User: The target is the CRISPR-associated protein Cmr5: MSKLAELFENEAIKDFGKALRRALRIGEDYSSLVELEYVESKEQFVEAIKRFLRRYETLAKKGYKGKPLTRPKETSLVELMRLVDEYGVKLVRSALISYTLVKGGEENE
The starting binder is an antibody Fv: VH: EVQLVESGGGLIQPGGSLRLSCSASEFTLSDYFMTWVRQAPGKGLEWVSIILNPKTMNYADSVKGRFSISRDDSRNTLYLQMNSLRAEDTAVYYCARMRESPSSAFWSQALDIWGQGTMVTVSS VL: QSALTQPPSASGSPGQSVTISCTGTRSNDFEDLYVSWYQQHPGKAPKLIISEDNIRPSGVPARFSGSKSGNRASLTVSGLQTEDEADYYCSSYDAFTMKFVFGTGTKVTVL

Folding the sequences together gives this model.
Amino acid sequence: MSKLAELFENEAIKDFGKALRRALRIGEDYSSLVELEYVESKEQFVEAIKRFLRRYETLAKKGYKGKPLTRPKETSLVELMRLVDEYGVKLVRSALISYTLVKGGEENE
Amino acid sequence: EVQLVESGGGLIQPGGSLRLSCSASEFTLSDYFMTWVRQAPGKGLEWVSIILNPKTMNYADSVKGRFSISRDDSRNTLYLQMNSLRAEDTAVYYCARMRESPSSAFWSQALDIWGQGTMVTVSS
Amino acid sequence: QSALTQPPSASGSPGQSVTISCTGTRSNDFEDLYVSWYQQHPGKAPKLIISEDNIRPSGVPARFSGSKSGNRASLTVSGLQTEDEADYYCSSYDAFTMKFVFGTGTKVTVL
Repeated sequence: MSKLAELFENEAIKDFGKALRRALRIGEDYSSLVELEYVESKEQFVEAIKRFLRRYETLAKKGYKGKPLTRPKETSLVELMRLVDEYGVKLVRSALISYTLVKGGEENE
Repeated sequence: EVQLVESGGGLIQPGGSLRLSCSASEFTLSDYFMTWVRQAPGKGLEWVSIILNPKTMNYADSVKGRFSISRDDSRNTLYLQMNSLRAEDTAVYYCARMRESPSSAFWSQALDIWGQGTMVTVSS
Repeated sequence: QSALTQPPSASGSPGQSVTISCTGTRSNDFEDLYVSWYQQHPGKAPKLIISEDNIRPSGVPARFSGSKSGNRASLTVSGLQTEDEADYYCSSYDAFTMKFVFGTGTKVTVL
């Protein structure tokens, strides 16, 4: 299995990918994906995730159809940073962007 | 009542080892991130260690390589193994619970429950 | 010793307000992090009084309030009472590095 395929199945990638997908589809947050595409260092990745989480906080409190949005878990953030250290920023950002853009039903069926 | 109780402190010579215990009552340790914080006599608070899960831990630079945090979920008890003790490790050691807050984008960072502390004295 | 910067002491008379500052350092910047505040009476364990910059846990009197702007946080104790005489510590936690840091501590004296 390729390293990208391994990352795509990682629970932290799924947790953040789902949040990015909700932000994109519900909040039209294209900025987070654009920022992620351009990160090349761990420092840039951290800043991109921080900006995403600030935007997501506002969206999550506002909610969708009367329900607050689920936030990524802190344990997922810790795992995400470990994945950056192990696999490098470019592979992790690719996994996050890919997960965000993929239709879940087509892959989970 | 939600409670943390430390034990295992005492007098030890430099180079010695001690294991501190922290027993939790009325909550499950594995549902929370747990920490150790110490305070030398007359000094301020100093963070020592954190455990998120059995494989994910971190330590202050001053104790890294000498101290090891762990927990036993079946006994609902947190541990701090302290090796190669030095005079500067003399302190009251507190265990404390960190709680995740659903109202925060960066999660709860507060230590909401503290034990009473146990004194460790490292002296010849 | 890596610590957030606090004044060593502050004082006020009963009924007055006391404000304690907490400033991040270059190595422990907290502009993008939450700050918590702890109260510690002599011989006792610390007690959480403010989380997430300005949130009071249940049971903490409303006279305690927190704020943060940039790399500077403040704890204000209004309507100062004798039982507020204690040491106060700020702290921050960086989830990206899993590191806590505490402030140097401020002794509040009620005159």
Where do they meet?

Reply: On a mostly helical site. Light-chain Phe96 rests against target Val46, Ile49, Lys50, Leu77 and Met81. Heavy-chain CDR3 reaches from target Leu53 to the Arg71–Lys73 loop, and both chains surround target Glu74. Numbering is sequential along each chain. All structures and binding effects here are computed, not measured, and may be mistaken.

User: With that design as the template, does heavy-chain Phe33→Ile + heavy-chain Thr56→Asn + light-chain Phe96→Leu undermine what it already does well?

Reply: Yes, predicted binding is far worse. In the template, heavy-chain Phe33 lies against target Glu74 and Thr75, heavy-chain Thr56 grazes target Val78, and light-chain Phe96 covers its hydrophobic patch. Losing both rings may be costly, but the mutant cannot be placed reliably, so its contacts are unknown.

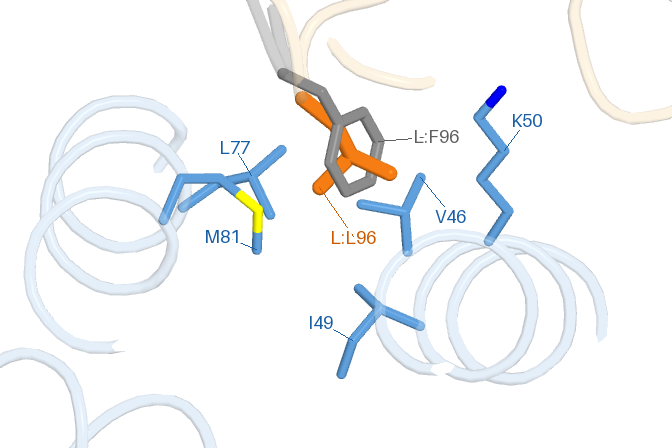
Light-chain Phe96→Leu, old side chain gray and new orange, with target Val46, Ile49, Lys50, Leu77 and Met81 in blue. Each close-up shows one of several predicted models, with close polar atoms joined by dashes; some don't hold up in repeat predictions, and the text doesn't count them.

User: Does heavy-chain Gln109→His strengthen or weaken the complex?

Reply: It greatly strengthens the predicted complex and becomes the template. This CDR3 glutamine makes no steady target contact, whereas histidine hydrogen-bonds to target Glu74. The more rigid ring may hold a donor in better position for the carboxylate.

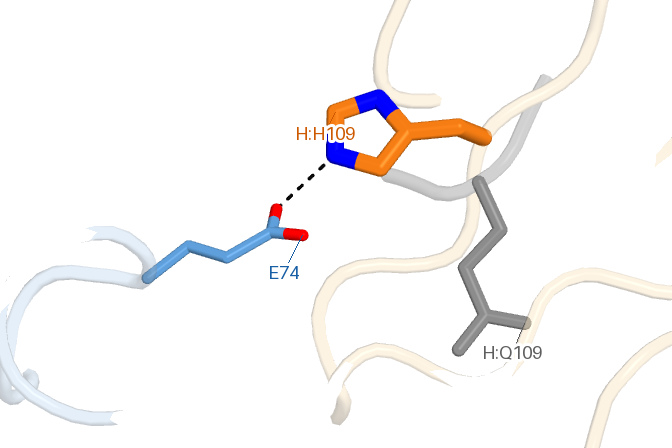
Heavy-chain Gln109→His beside target Glu74.

User: Does heavy-chain Phe106→Tyr + light-chain Tyr93→Trp + light-chain Phe96→Tyr leave affinity intact?

Reply: No, predicted affinity drops, so the template stays. Heavy-chain residue 106 trades target Arg54 for Glu57. Light-chain Trp93 hydrogen-bonds to target Glu74 but lacks tyrosine's packing there. Light-chain Tyr96 keeps the same neighbours, though its hydroxyl may suit them poorly. No single mutation can be blamed.

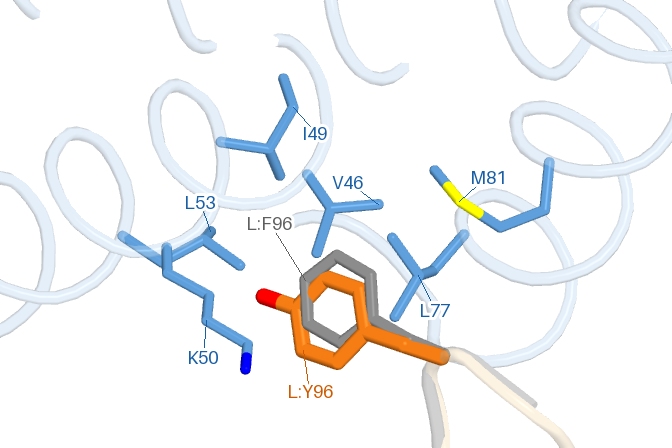
Light-chain Phe96→Tyr among target Val46, Ile49, Leu77 and Met81.

User: Does heavy-chain Phe33→Tyr + heavy-chain Ala105→Tyr + light-chain Phe96→Met undermine the template?

Reply: Yes, severely, in the prediction. Heavy-chain residue 33 now only brushes target Glu74, heavy-chain residue 105 swaps packing against target Glu57 for a backbone hydrogen bond, and heavy-chain Leu52 leaves target Thr75. Light-chain Met96 reaches the same patch, but a flexible chain may fill it less well than a ring.

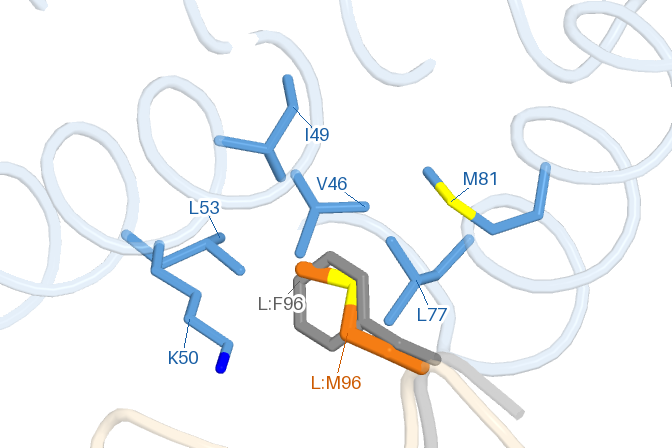
Light-chain Phe96→Met with target Val46, Ile49, Leu77 and Met81.

User: Is the complex stronger or weaker with heavy-chain Ser104→Tyr?

Reply: Weaker, as modelled. This CDR3 serine has a backbone hydrogen bond with target Arg71, while tyrosine lies against target Glu57 and Ala60 instead. The added packing apparently does not repay the lost bond.

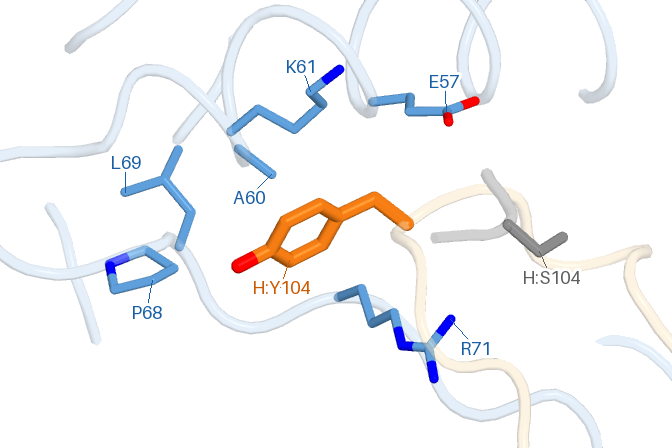
Heavy-chain Ser104→Tyr near target Glu57, Ala60 and Arg71, with the old binder laid onto the new pose.

User: Does affinity survive heavy-chain Thr56→Met + light-chain Asp32→Gln + light-chain Phe96→Met?

Reply: No, computed affinity falls steeply. Light-chain Gln32 touches target Arg54 but, being neutral, loses aspartate's salt bridge, and heavy-chain Phe106 leaves that arginine too. Light-chain Met96 keeps its neighbours. The gains evidently fall short: heavy-chain Met56 extends from target Val78 to Thr75 and Glu79, and light-chain Asp29 pairs with target Lys50.

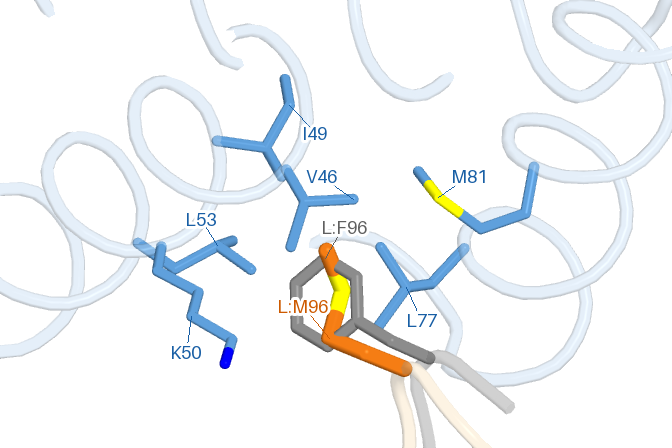
Light-chain Phe96→Met against target Val46, Lys50, Leu77 and Met81.

User: Does heavy-chain Phe33→Tyr + heavy-chain Glu100→Tyr + light-chain Ala95→Ile undercut the template's strengths?

Reply: Yes, it is expected to bind far worse. Heavy-chain residue 33 stays against target Glu74, heavy-chain residue 100 goes from grazing target Arg71 to hydrogen-bonding it, and light-chain Ile95 reaches target Leu77 as well as Glu74. Heavy-chain Phe106 loses target Arg54, but the contacts hardly explain so large a drop.

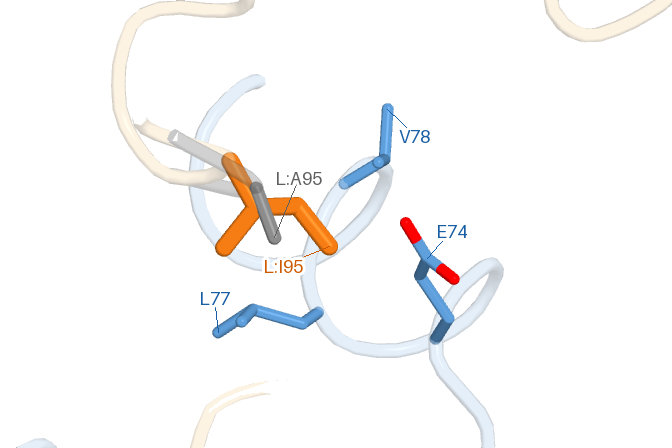
Light-chain Ala95→Ile with target Glu74, Leu77 and Val78.

User: Does light-chain Phe96→Ile alone strengthen or weaken the complex?

Reply: It weakens the modelled complex sharply. Isoleucine keeps target Val46, Lys50, Leu77 and Met81 but misses Ile49. Hydrophobicity alone seems insufficient at this CDR3 position, and the ring's reach and flat shape probably matter.

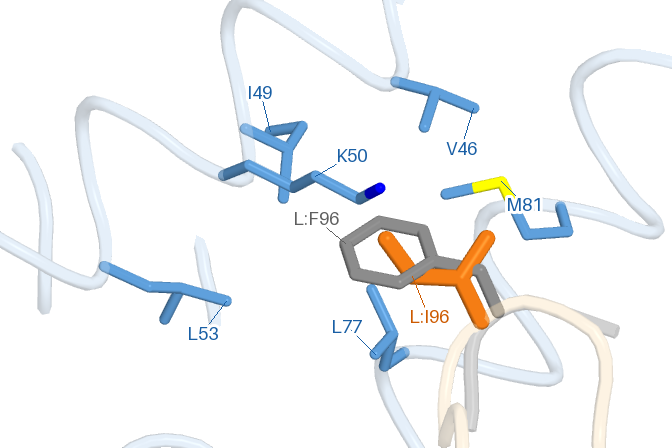
Light-chain Phe96→Ile among target Val46, Ile49, Leu77 and Met81.

User: Does light-chain Tyr93→Asn leave affinity intact?

Reply: No, predicted affinity plunges. This CDR3 tyrosine both hydrogen-bonds to target Glu74 and leans against it. Asparagine may be too short to do the same, though the mutant has no trustworthy pose to check.

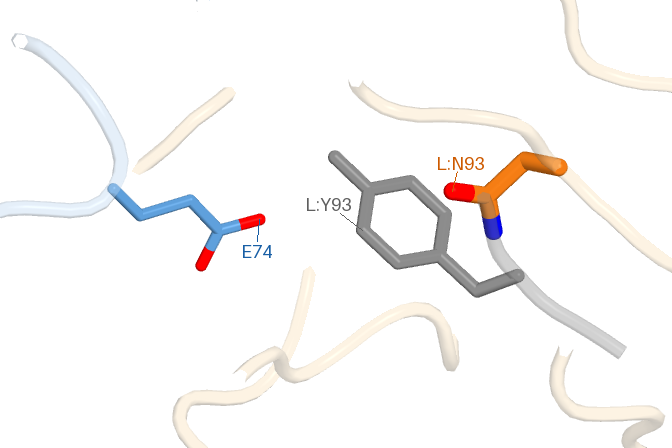
Light-chain Tyr93→Asn beside target Glu74.

User: Does heavy-chain Trp107→Tyr undermine what the template does well?

Reply: No, it builds on it, with better predicted binding, and becomes the template. Both rings contact target Pro72, Lys73, Glu74 and Leu77 and hydrogen-bond to the Pro72 backbone. Tyrosine gives up target Leu53 and gains Arg71, suggesting that the smaller ring fits the loop better while still supplying a donor.

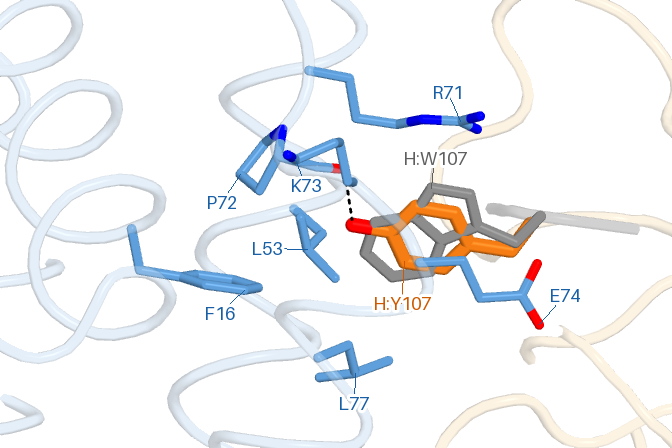
Heavy-chain Trp107→Tyr with target Leu53, Arg71, Pro72 and Glu74.

User: Does heavy-chain Met98→Glu + Tyr107→Trp + His109→Gln strengthen or weaken the complex?

Reply: It is predicted to weaken it greatly. Both accepted mutations are reversed, and heavy-chain residue 98, previously without steady contact, brings a probably repulsive charge near target Glu74. Heavy-chain Trp107 leaves the loop for target Lys50 and Leu53, and heavy-chain Glu100 loses its salt bridge to target Arg71. Heavy-chain Gln109 does hydrogen-bond to target Glu74 here, so that bond alone is no guarantee.

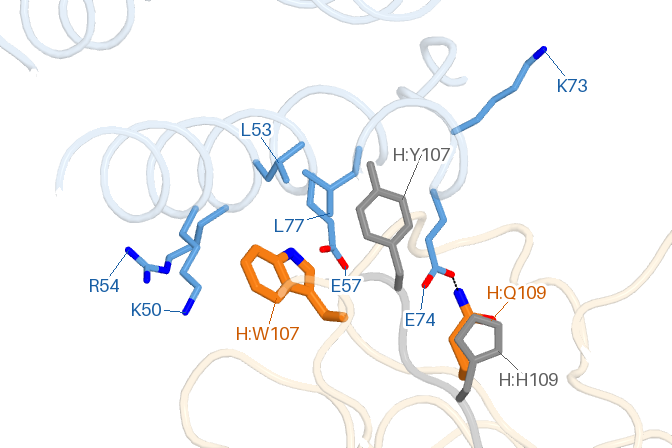
Heavy-chain Tyr107→Trp + His109→Gln with target Lys50, Leu53 and Glu74.

User: On the current template, does light-chain Phe96→Ile preserve affinity?

Reply: No, computed affinity again drops heavily. Isoleucine misses target Ile49 and Leu53, both reached by phenylalanine here. Heavy-chain CDR3 contacts also shift, with its Ser104 losing the backbone bond to target Arg71. The ring may therefore help seat the neighbouring loop too.

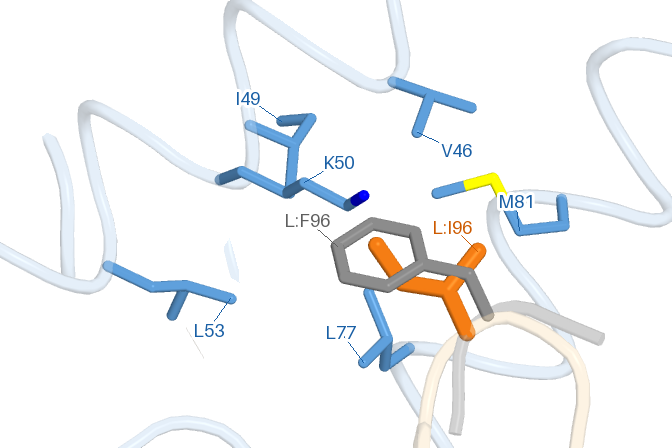
Light-chain Phe96→Ile near target Ile49, Leu53, Leu77 and Met81.

User: Does heavy-chain Glu100→Tyr + Phe106→Trp + Tyr107→Thr undermine the template?

Reply: Yes, modelled binding is far poorer. Heavy-chain Tyr100 loses the salt bridge to target Arg71, and heavy-chain Trp106 keeps target Leu53 but not Lys50 or Arg54. Heavy-chain Thr107, probably too short to reach the target loop, makes no lasting contact. The separate costs cannot be untangled.

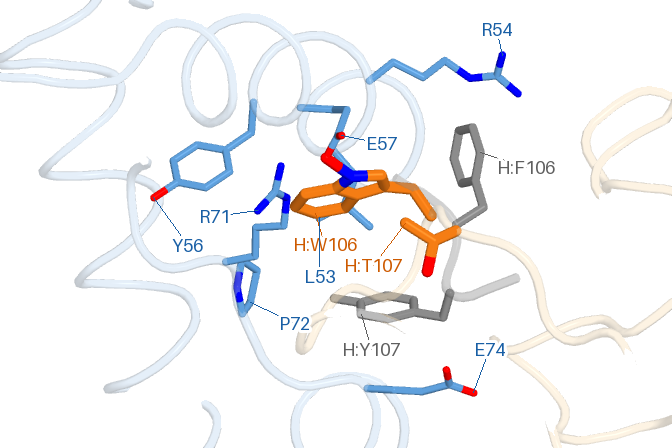
Heavy-chain Tyr107→Thr + Phe106→Trp with target Leu53, Arg54, Arg71 and Pro72.

User: Does light-chain Tyr93→His make the complex stronger or weaker?

Reply: Weaker, by prediction. Histidine only skims target Glu74, losing tyrosine's hydrogen bond and packing. Taken with the asparagine and tryptophan mutants, this suggests that tyrosine has the length and shape to provide both.

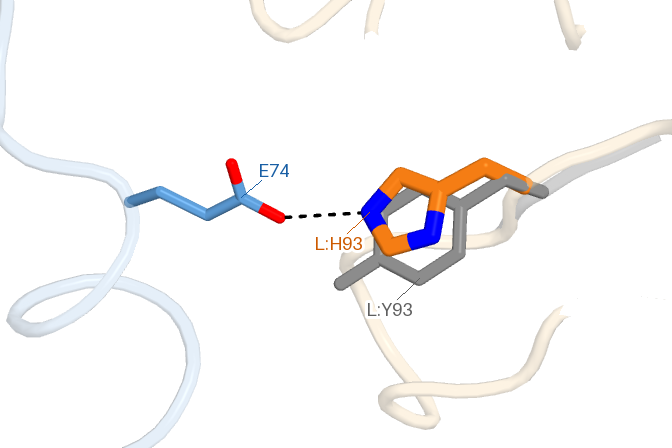
Light-chain Tyr93→His beside target Glu74.

User: Does light-chain Asp53→Asn + Asp94→Asn + Met98→Val leave affinity intact?

Reply: Predicted affinity actually increases, and this mutant becomes the template. Light-chain positions 53 and 94 have no steady target contact before or after, and light-chain Val98 rests on target Val78 as methionine does. Light-chain Asp29 gains a salt bridge to target Lys50 while nearing Glu47. Removing negative charge may ease approach to the site's glutamates, but no mutation is isolated.

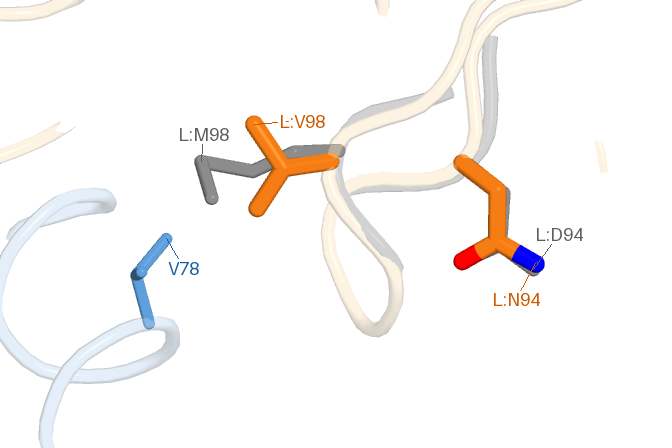
Light-chain Met98→Val + Asp94→Asn with target Val78.

User: Which design is best overall?

Reply: The one carrying heavy-chain Trp107→Tyr + Gln109→His and light-chain Asp53→Asn + Asp94→Asn + Met98→Val. It is predicted to bind far better than the start, with a confidently modelled interface.
Its sequence is: VH: EVQLVESGGGLIQPGGSLRLSCSASEFTLSDYFMTWVRQAPGKGLEWVSIILNPKTMNYADSVKGRFSISRDDSRNTLYLQMNSLRAEDTAVYYCARMRESPSSAFYSHALDIWGQGTMVTVSS VL: QSALTQPPSASGSPGQSVTISCTGTRSNDFEDLYVSWYQQHPGKAPKLIISENNIRPSGVPARFSGSKSGNRASLTVSGLQTEDEADYYCSSYNAFTVKFVFGTGTKVTVL

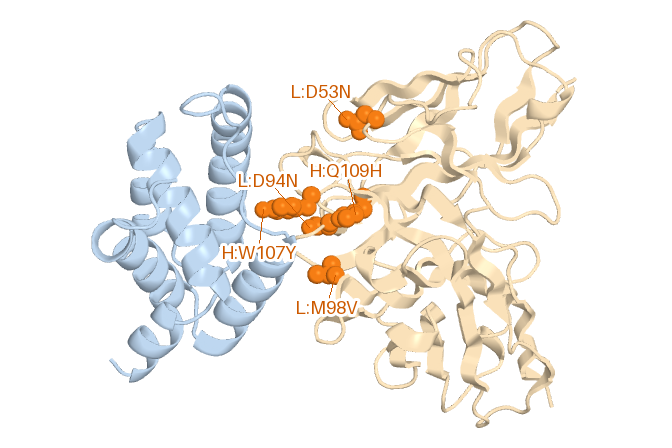
The whole final complex, target pale blue and binder pale orange, with side chains that differ from the start as orange spheres.

User: What does this target want from a binder?

Reply: The predictions favor phenylalanine at light-chain 96 for the hydrophobic patch, and tyrosine at heavy-chain 107 for the target loop around Pro72. Target Glu74 is best served by hydrogen bonds from light-chain Tyr93 and heavy-chain His109. Serine is preferred to bulky tyrosine at heavy-chain 104.

With less certainty, because the evidence comes from combined mutations, they favor keeping heavy-chain Phe33 and Phe106 for packing, light-chain Asp32 opposite target Lys50 and Arg54, and heavy-chain Glu100 opposite target Arg71. They argue against shrinking light-chain 93 or 96, dropping the ring at heavy-chain 107, breaking those salt bridges, or adding an acid beside target Glu74.